The target is a segment of the autotransporter adhesin UpaG, a bacterial surface protein from Pseudomonadota. The site is a face of its β-sheet, where neighboring strands present leucines and valines among small glycines and alanines, along with polar and aromatic side chains.

Target sequence: MVSVGAPGAERQITNVAAGTQATDAVNVQQLNQSVTQGVGQANSYTDQRINDVNNRIDSDRRDANAGSASAMAVANLPQPTTPGRSMVSLGGAVYQGQSGQALGLSHVTESDRWVYKGAVSTNTRGAYGVAVSAGYQW

The binder is a 69-residue minibinder with three helices, and it starts from this sequence: SSEEAAERLARIFYYAVGDQEEINRLMEALREMKAEYEEKVRKSSGMRGFYRNIVRQIDAVLSALEALD

Structure prediction before any mutation:
Amino acid sequence: MVSVGAPGAERQITNVAAGTQATDAVNVQQLNQSVTQGVGQANSYTDQRINDVNNRIDSDRRDANAGSASAMAVANLPQPTTPGRSMVSLGGAVYQGQSGQALGLSHVTESDRWVYKGAVSTNTRGAYGVAVSAGYQW
Amino acid sequence: SSEEAAERLARIFYYAVGDQEEINRLMEALREMKAEYEEKVRKSSGMRGFYRNIVRQIDAVLSALEALD
């Protein structure tokens, strides 16, 4: 064991060449360079991860907007009002830069008591939907 | 898929109506509507994709109804 000073009387070691072997001493310049390189690598990795997350957020937002456009198209589909009639209907909607399309089929029974509705939808993000409902009236 | 969605819609509607003559009228209406929107696809430039999706939906429902017939 080698000691180069005492508590409150510490000594500096100057003119230390950069360490290359596992048991060598490192100098302050070498340490600072390694820390700077390590932080740089961590920052680069973090930036890459943040960029990936932002891209996923943008994609998810577009998917959600397209889903809303599809739902708007389905919600606006008309239905027949005459007993015993069927209807084929078309709907379209635009929401936040996305659009949706819907095709509806509907039927009012001859008794005028039941209304059946169904729809399929798609949108600019390529998602598909099916909705069905029945109503009873008196 | 679009085809799966169309099959489910066609099946639900087919059994809810329960009348083959009404289903035949529906299929005829779908064929007429398909032809109309196919012409809109050919004549359109700005909305061609919108009309093409409508034609695809009609064709999928029609094909599913024909398979049940």

Nothing here is measured in a lab: the structures are predicted, and every effect is judged by computation.

In the starting model, binder helix 1 lies across the sheet from target Y128 to H107 and Y116. Helix 2 follows the strand bearing target S86, V88 and L90, while helix 3 meets target L90, Q101 and L103. Each trial makes one substitution in the reference, meaning the best design so far, and is compared with it. A substitution is carried forward only if it improves on the reference.

Trial 1, F50->H in helix 3, leaves predicted affinity about the same. The phenylalanine rests against target Q101. Histidine keeps a flat ring and adds polarity, which may be acceptable beside a glutamine, but the variant's pose is too uncertain to tell whether the contact survives.

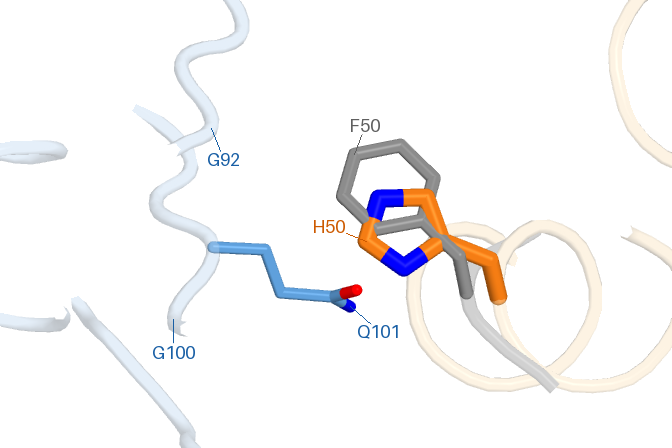
Binder F50->H near target G92, G100 and Q101, with the old side chain in gray, the new one in orange and target residues in blue. The close-ups each come from a single predicted structure, whose polar contacts are dashed; some don't hold up in repeat predictions, and the text doesn't count them.

In trial 2, L9->H in helix 1 is predicted to weaken binding. The leucine covers a nonpolar patch formed by target L105, G118, A119 and V120. Histidine cannot be placed reliably, though a likely cost is burying its polar ring nitrogens without good hydrogen-bond partners.

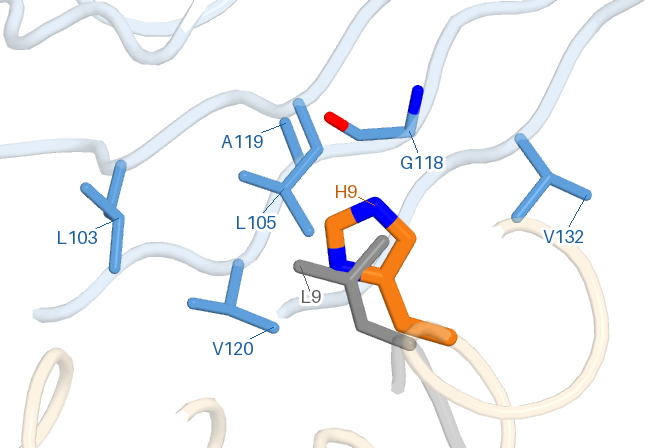
Binder L9->H among target L103, L105, G118, A119, V120 and V132.

Trial 3 makes A5->V in helix 1, and the calculation has no clear preference. Alanine only grazes target V120, G129 and V130, whereas valine settles against V120 and V130. The closer nonpolar contact brings no evident benefit, so the reference keeps alanine.

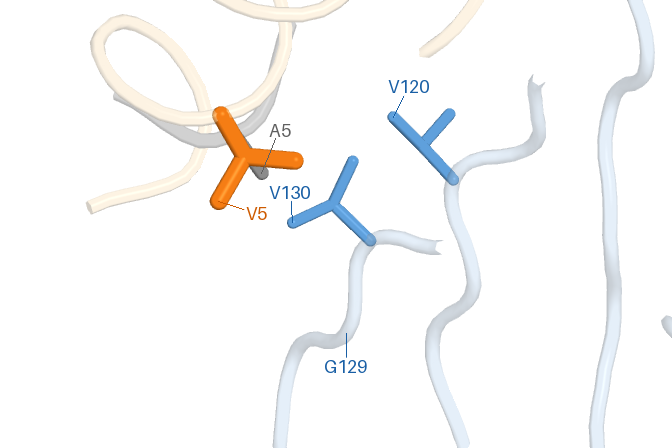
Binder A5->V beside target V120, G129 and V130.

With L9->W in trial 4, the design is predicted to bind worse. Leucine's fit over target L105, G118, A119 and V120 gives way to a poorly defined pose. Tryptophan is largely hydrophobic, so the trouble may lie in fitting its broad, rigid ring between helix and sheet.

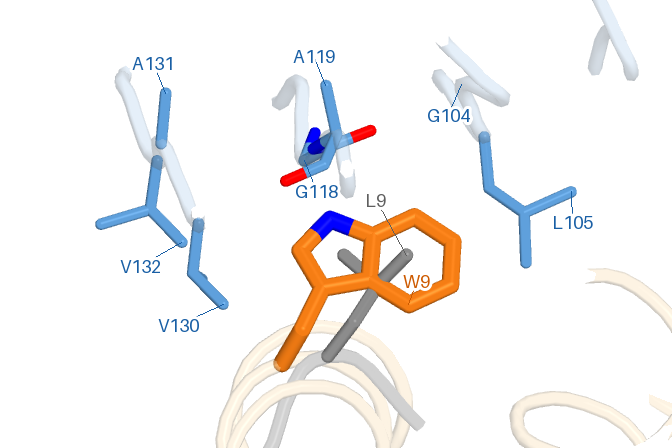
Binder L9->W with nearby target residues, including L105, G118, A119, V130 and V132.

Trial 5, I12->L in helix 1, makes little difference to predicted affinity. Both side chains lean on target V132. They have the same size and differ in where they branch, a detail to which this contact seems indifferent. I12 stays.

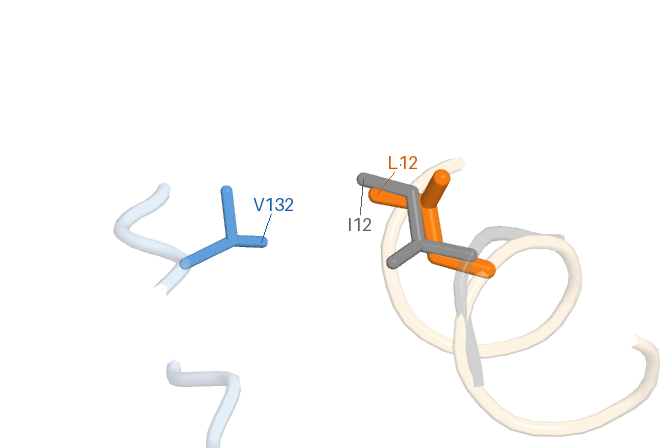
Binder I12->L next to target V132.

F13->Q, in helix 1, is neither favored nor disfavored by the calculation in trial 6. The phenylalanine ring lies along target L105, S106 and H107, and there is no dependable placement for the glutamine. The contacts do not explain why so polar a replacement is tolerated.

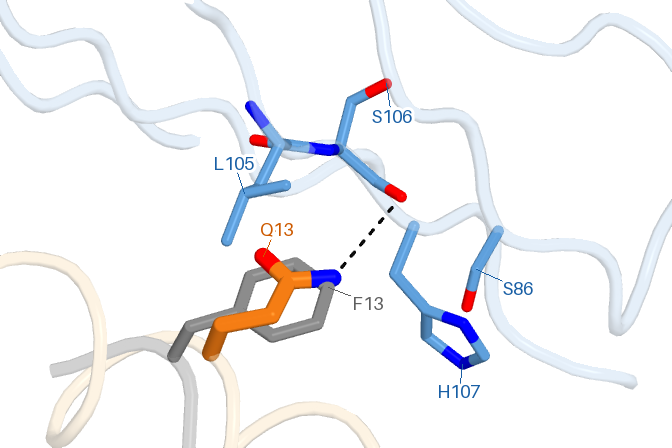
Binder F13->Q near target S86, L105, S106 and H107.

Trial 7 introduces Y37->F in helix 2, and the variant is predicted to bind about as well as the reference. Tyrosine sits against target L90. Phenylalanine lacks only the hydroxyl, suggesting that this group adds little, although the new contacts remain uncertain.

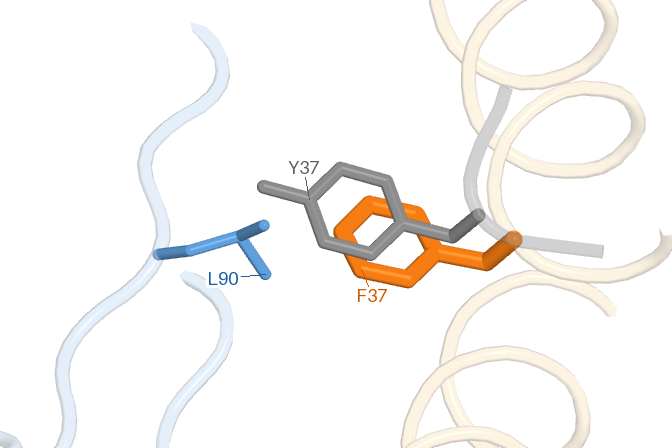
Binder Y37->F beside target L90.

In trial 8, F13->W is disfavored by the calculation. Where phenylalanine spans target L105, S106 and H107, tryptophan has no well-defined pose. Its larger ring system may be hard to accommodate along this strand, but that is an inference from its shape.

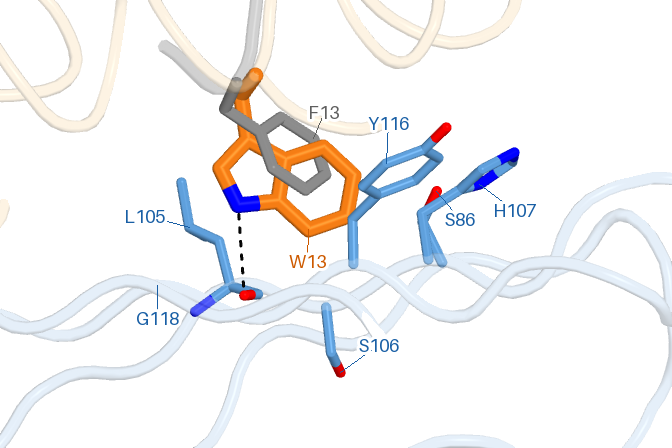
Binder F13->W among target S86, L105, S106, H107, Y116 and G118.

Trial 9, S2->T at the beginning of helix 1, leaves predicted binding essentially unchanged. Serine rests on target Y128, which threonine only brushes. Elsewhere, binder S1 gains a backbone hydrogen bond to Y128, binder A5 meets target V130, and binder L26 meets target V88. These shifts yield no net advantage, and the starting design remains the reference.

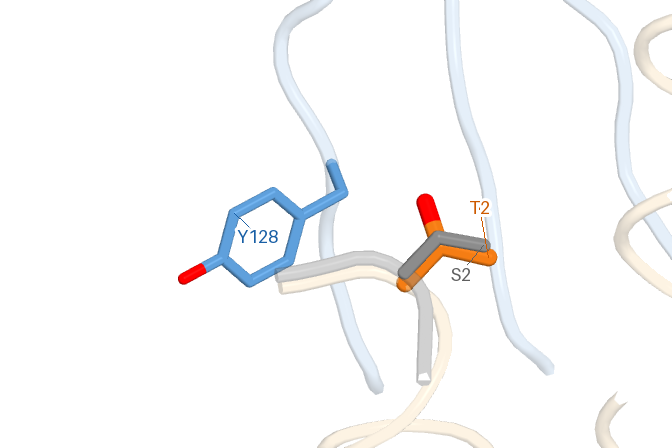
Binder S2->T next to target Y128.

Trial 10 makes R8->I in helix 1, and predicted affinity is higher. Arginine has no lasting contact with the target, while isoleucine packs against target V130. A compact hydrophobic side chain plausibly suits this valine better than a long, flexible, charged one, extending the helix's nonpolar face. This variant becomes the reference.

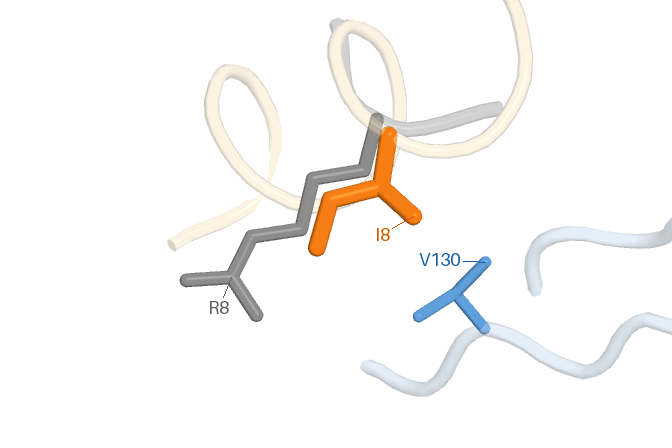
Binder R8->I beside target V130.

In trial 11, L9->M is predicted to bind on a par with the new reference. Methionine covers the same target residues as leucine: L105, G118, A119 and V120. Binder E22 gains contact with target H107, but binder I8 parts from target V130 and binder V61 from target L103. Together with the histidine and tryptophan results, this suggests that position 9 suits a medium-sized nonpolar side chain. L9 is retained.

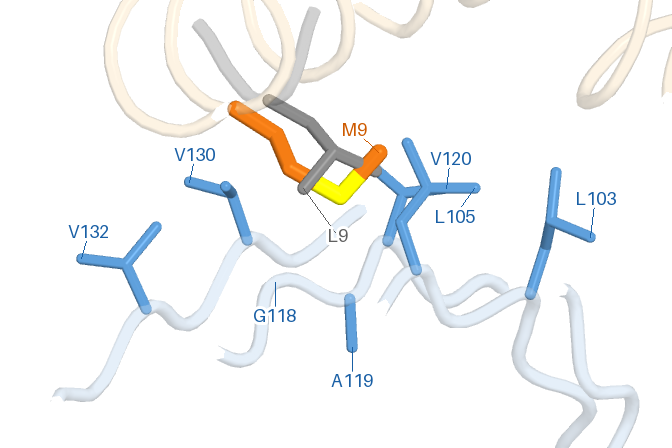
Binder L9->M with surrounding target residues, including L105, G118, A119 and V120.

Trial 12, F13->L, lowers predicted affinity. The ring that lies on target L105, S106 and H107 is removed, and leucine's placement is unclear. Since leucine and tryptophan both lose ground while glutamine is tolerated in the starting design, no simple rule of size or hydrophobicity accounts for this position.

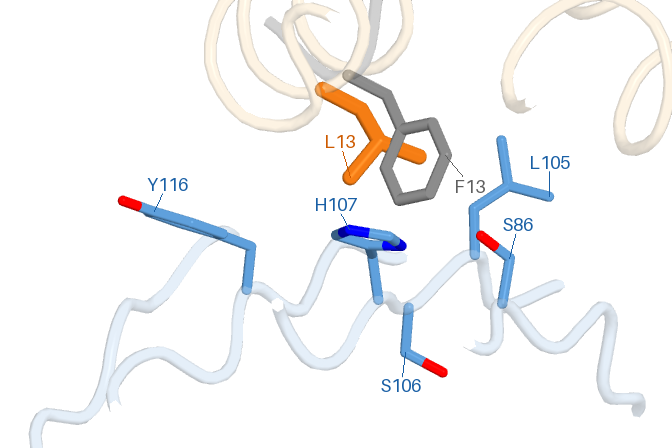
Binder F13->L near target S86, L105, S106, H107 and Y116.

A5->N, in trial 13, is favored by the calculation. In the current reference alanine already contacts target V130, and asparagine does the same; farther away, binder I54 picks up a contact with target Q101. Asparagine shows no new hydrogen bond to the target, so the local contacts leave the gain unexplained. The earlier valine trial had arginine at position 8 and is not a direct comparison. N5 joins I8 in the reference.

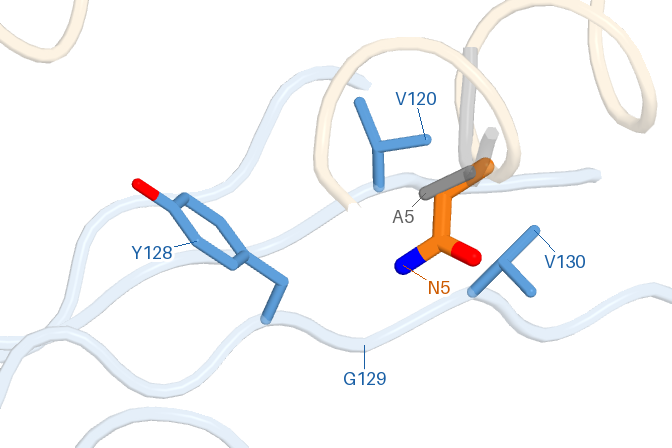
Binder A5->N beside target V120, Y128, G129 and V130.

Trial 14 makes I8->L, with no appreciable change in predicted affinity. Leucine reaches target V130 just as isoleucine does, although binder I54 loses its contact with target Q101. Nonpolar character appears to matter more than branching at position 8. The reference keeps isoleucine.

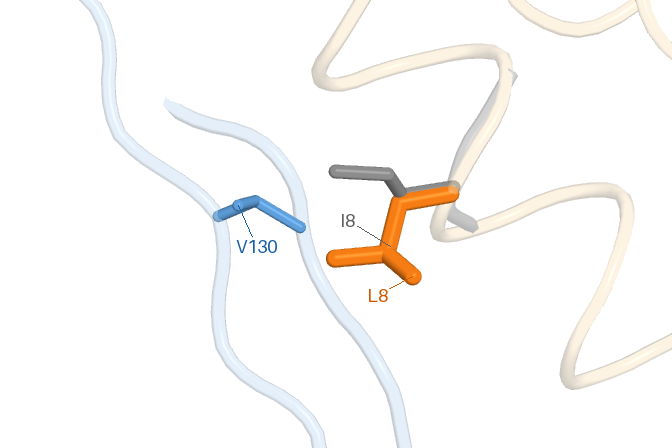
Binder I8->L next to target V130.

In trial 15, A6->W in helix 1 is predicted to weaken binding sharply. Alanine makes only glancing contact with target V120, and the tryptophan variant yields no trustworthy pose. A light contact need not mean spare room: the bulky ring may crowd the sheet or disturb the binder's own helix packing. A6 stays.

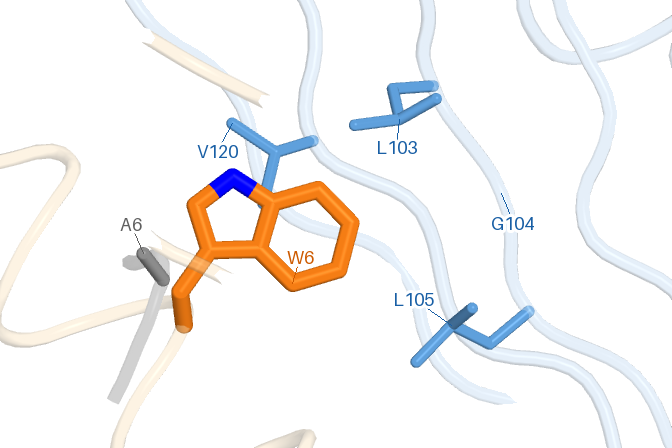
Binder A6->W near target L103, G104, L105 and V120.

With L26->V in helix 2, the trial 16 design is predicted to bind far better. Leucine presses on target L105, whereas the shorter valine just skims target S86, V88 and L105. Binder E22 gains packing against target H107, and binder I54 loses touch with target Q101. The smaller side chain may let neighboring residues settle more comfortably on the sheet, though the contacts alone do not explain so large a gain. The substitution is kept.

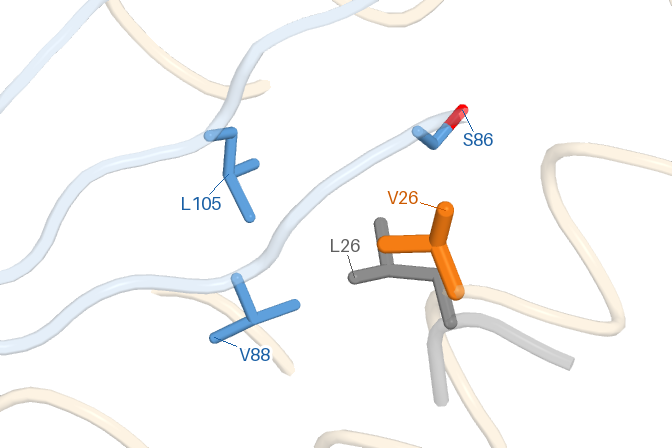
Binder L26->V beside target S86, V88 and L105.

The best design of the series combines A5->N, R8->I and L26->V. Its predicted affinity is far higher than that of the starting design, and its interface is modelled with confidence.

Final sequence: SSEENAEILARIFYYAVGDQEEINRVMEALREMKAEYEEKVRKSSGMRGFYRNIVRQIDAVLSALEALD

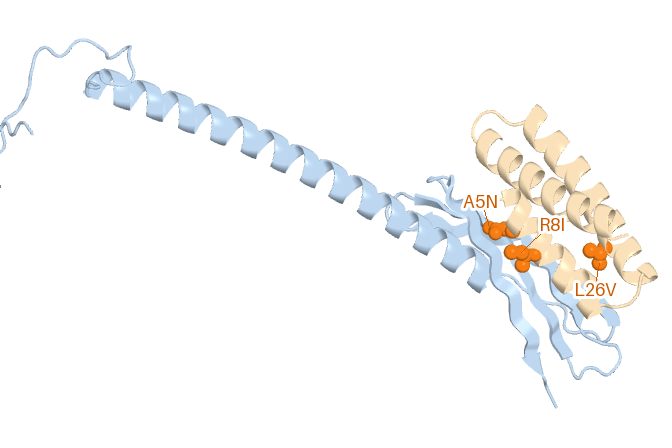
The whole final complex, with the target in pale blue, the binder in pale orange and the side chains from A5->N, R8->I and L26->V as orange spheres.

Against this target, the predictions favor a broad nonpolar face of mostly medium-sized side chains. On helix 1, that means leucine or methionine at position 9 over target L105, G118, A119 and V120, and isoleucine or leucine at positions 8 and 12 against target V130 and V132, respectively. Asparagine is favored at position 5, also by V130. Phenylalanine serves at position 13, along target L105 to H107, where glutamine is the only tolerated replacement among those tried.

On helix 2, the favored design has valine at position 26, with L30, M33 and an aromatic ring at 37 covering target V88 and L90. Helix 3 sets I54 on target L90, and I58 and V61 on target L103. Polar residues supply modelled hydrogen bonds: binder E22 to target S86, binder N53 to target Q101, and binder Q57 to the backbone of target V120. Apart from 26 and 37, these positions are not varied, so their roles rest on the predicted structure alone.

The calculations argue against tryptophan at binder positions 6, 9 and 13, most strongly at 6, and against histidine at 9 or leucine at 13. They favor side chains that fit the sheet without excess bulk, and added contact does not by itself raise predicted affinity.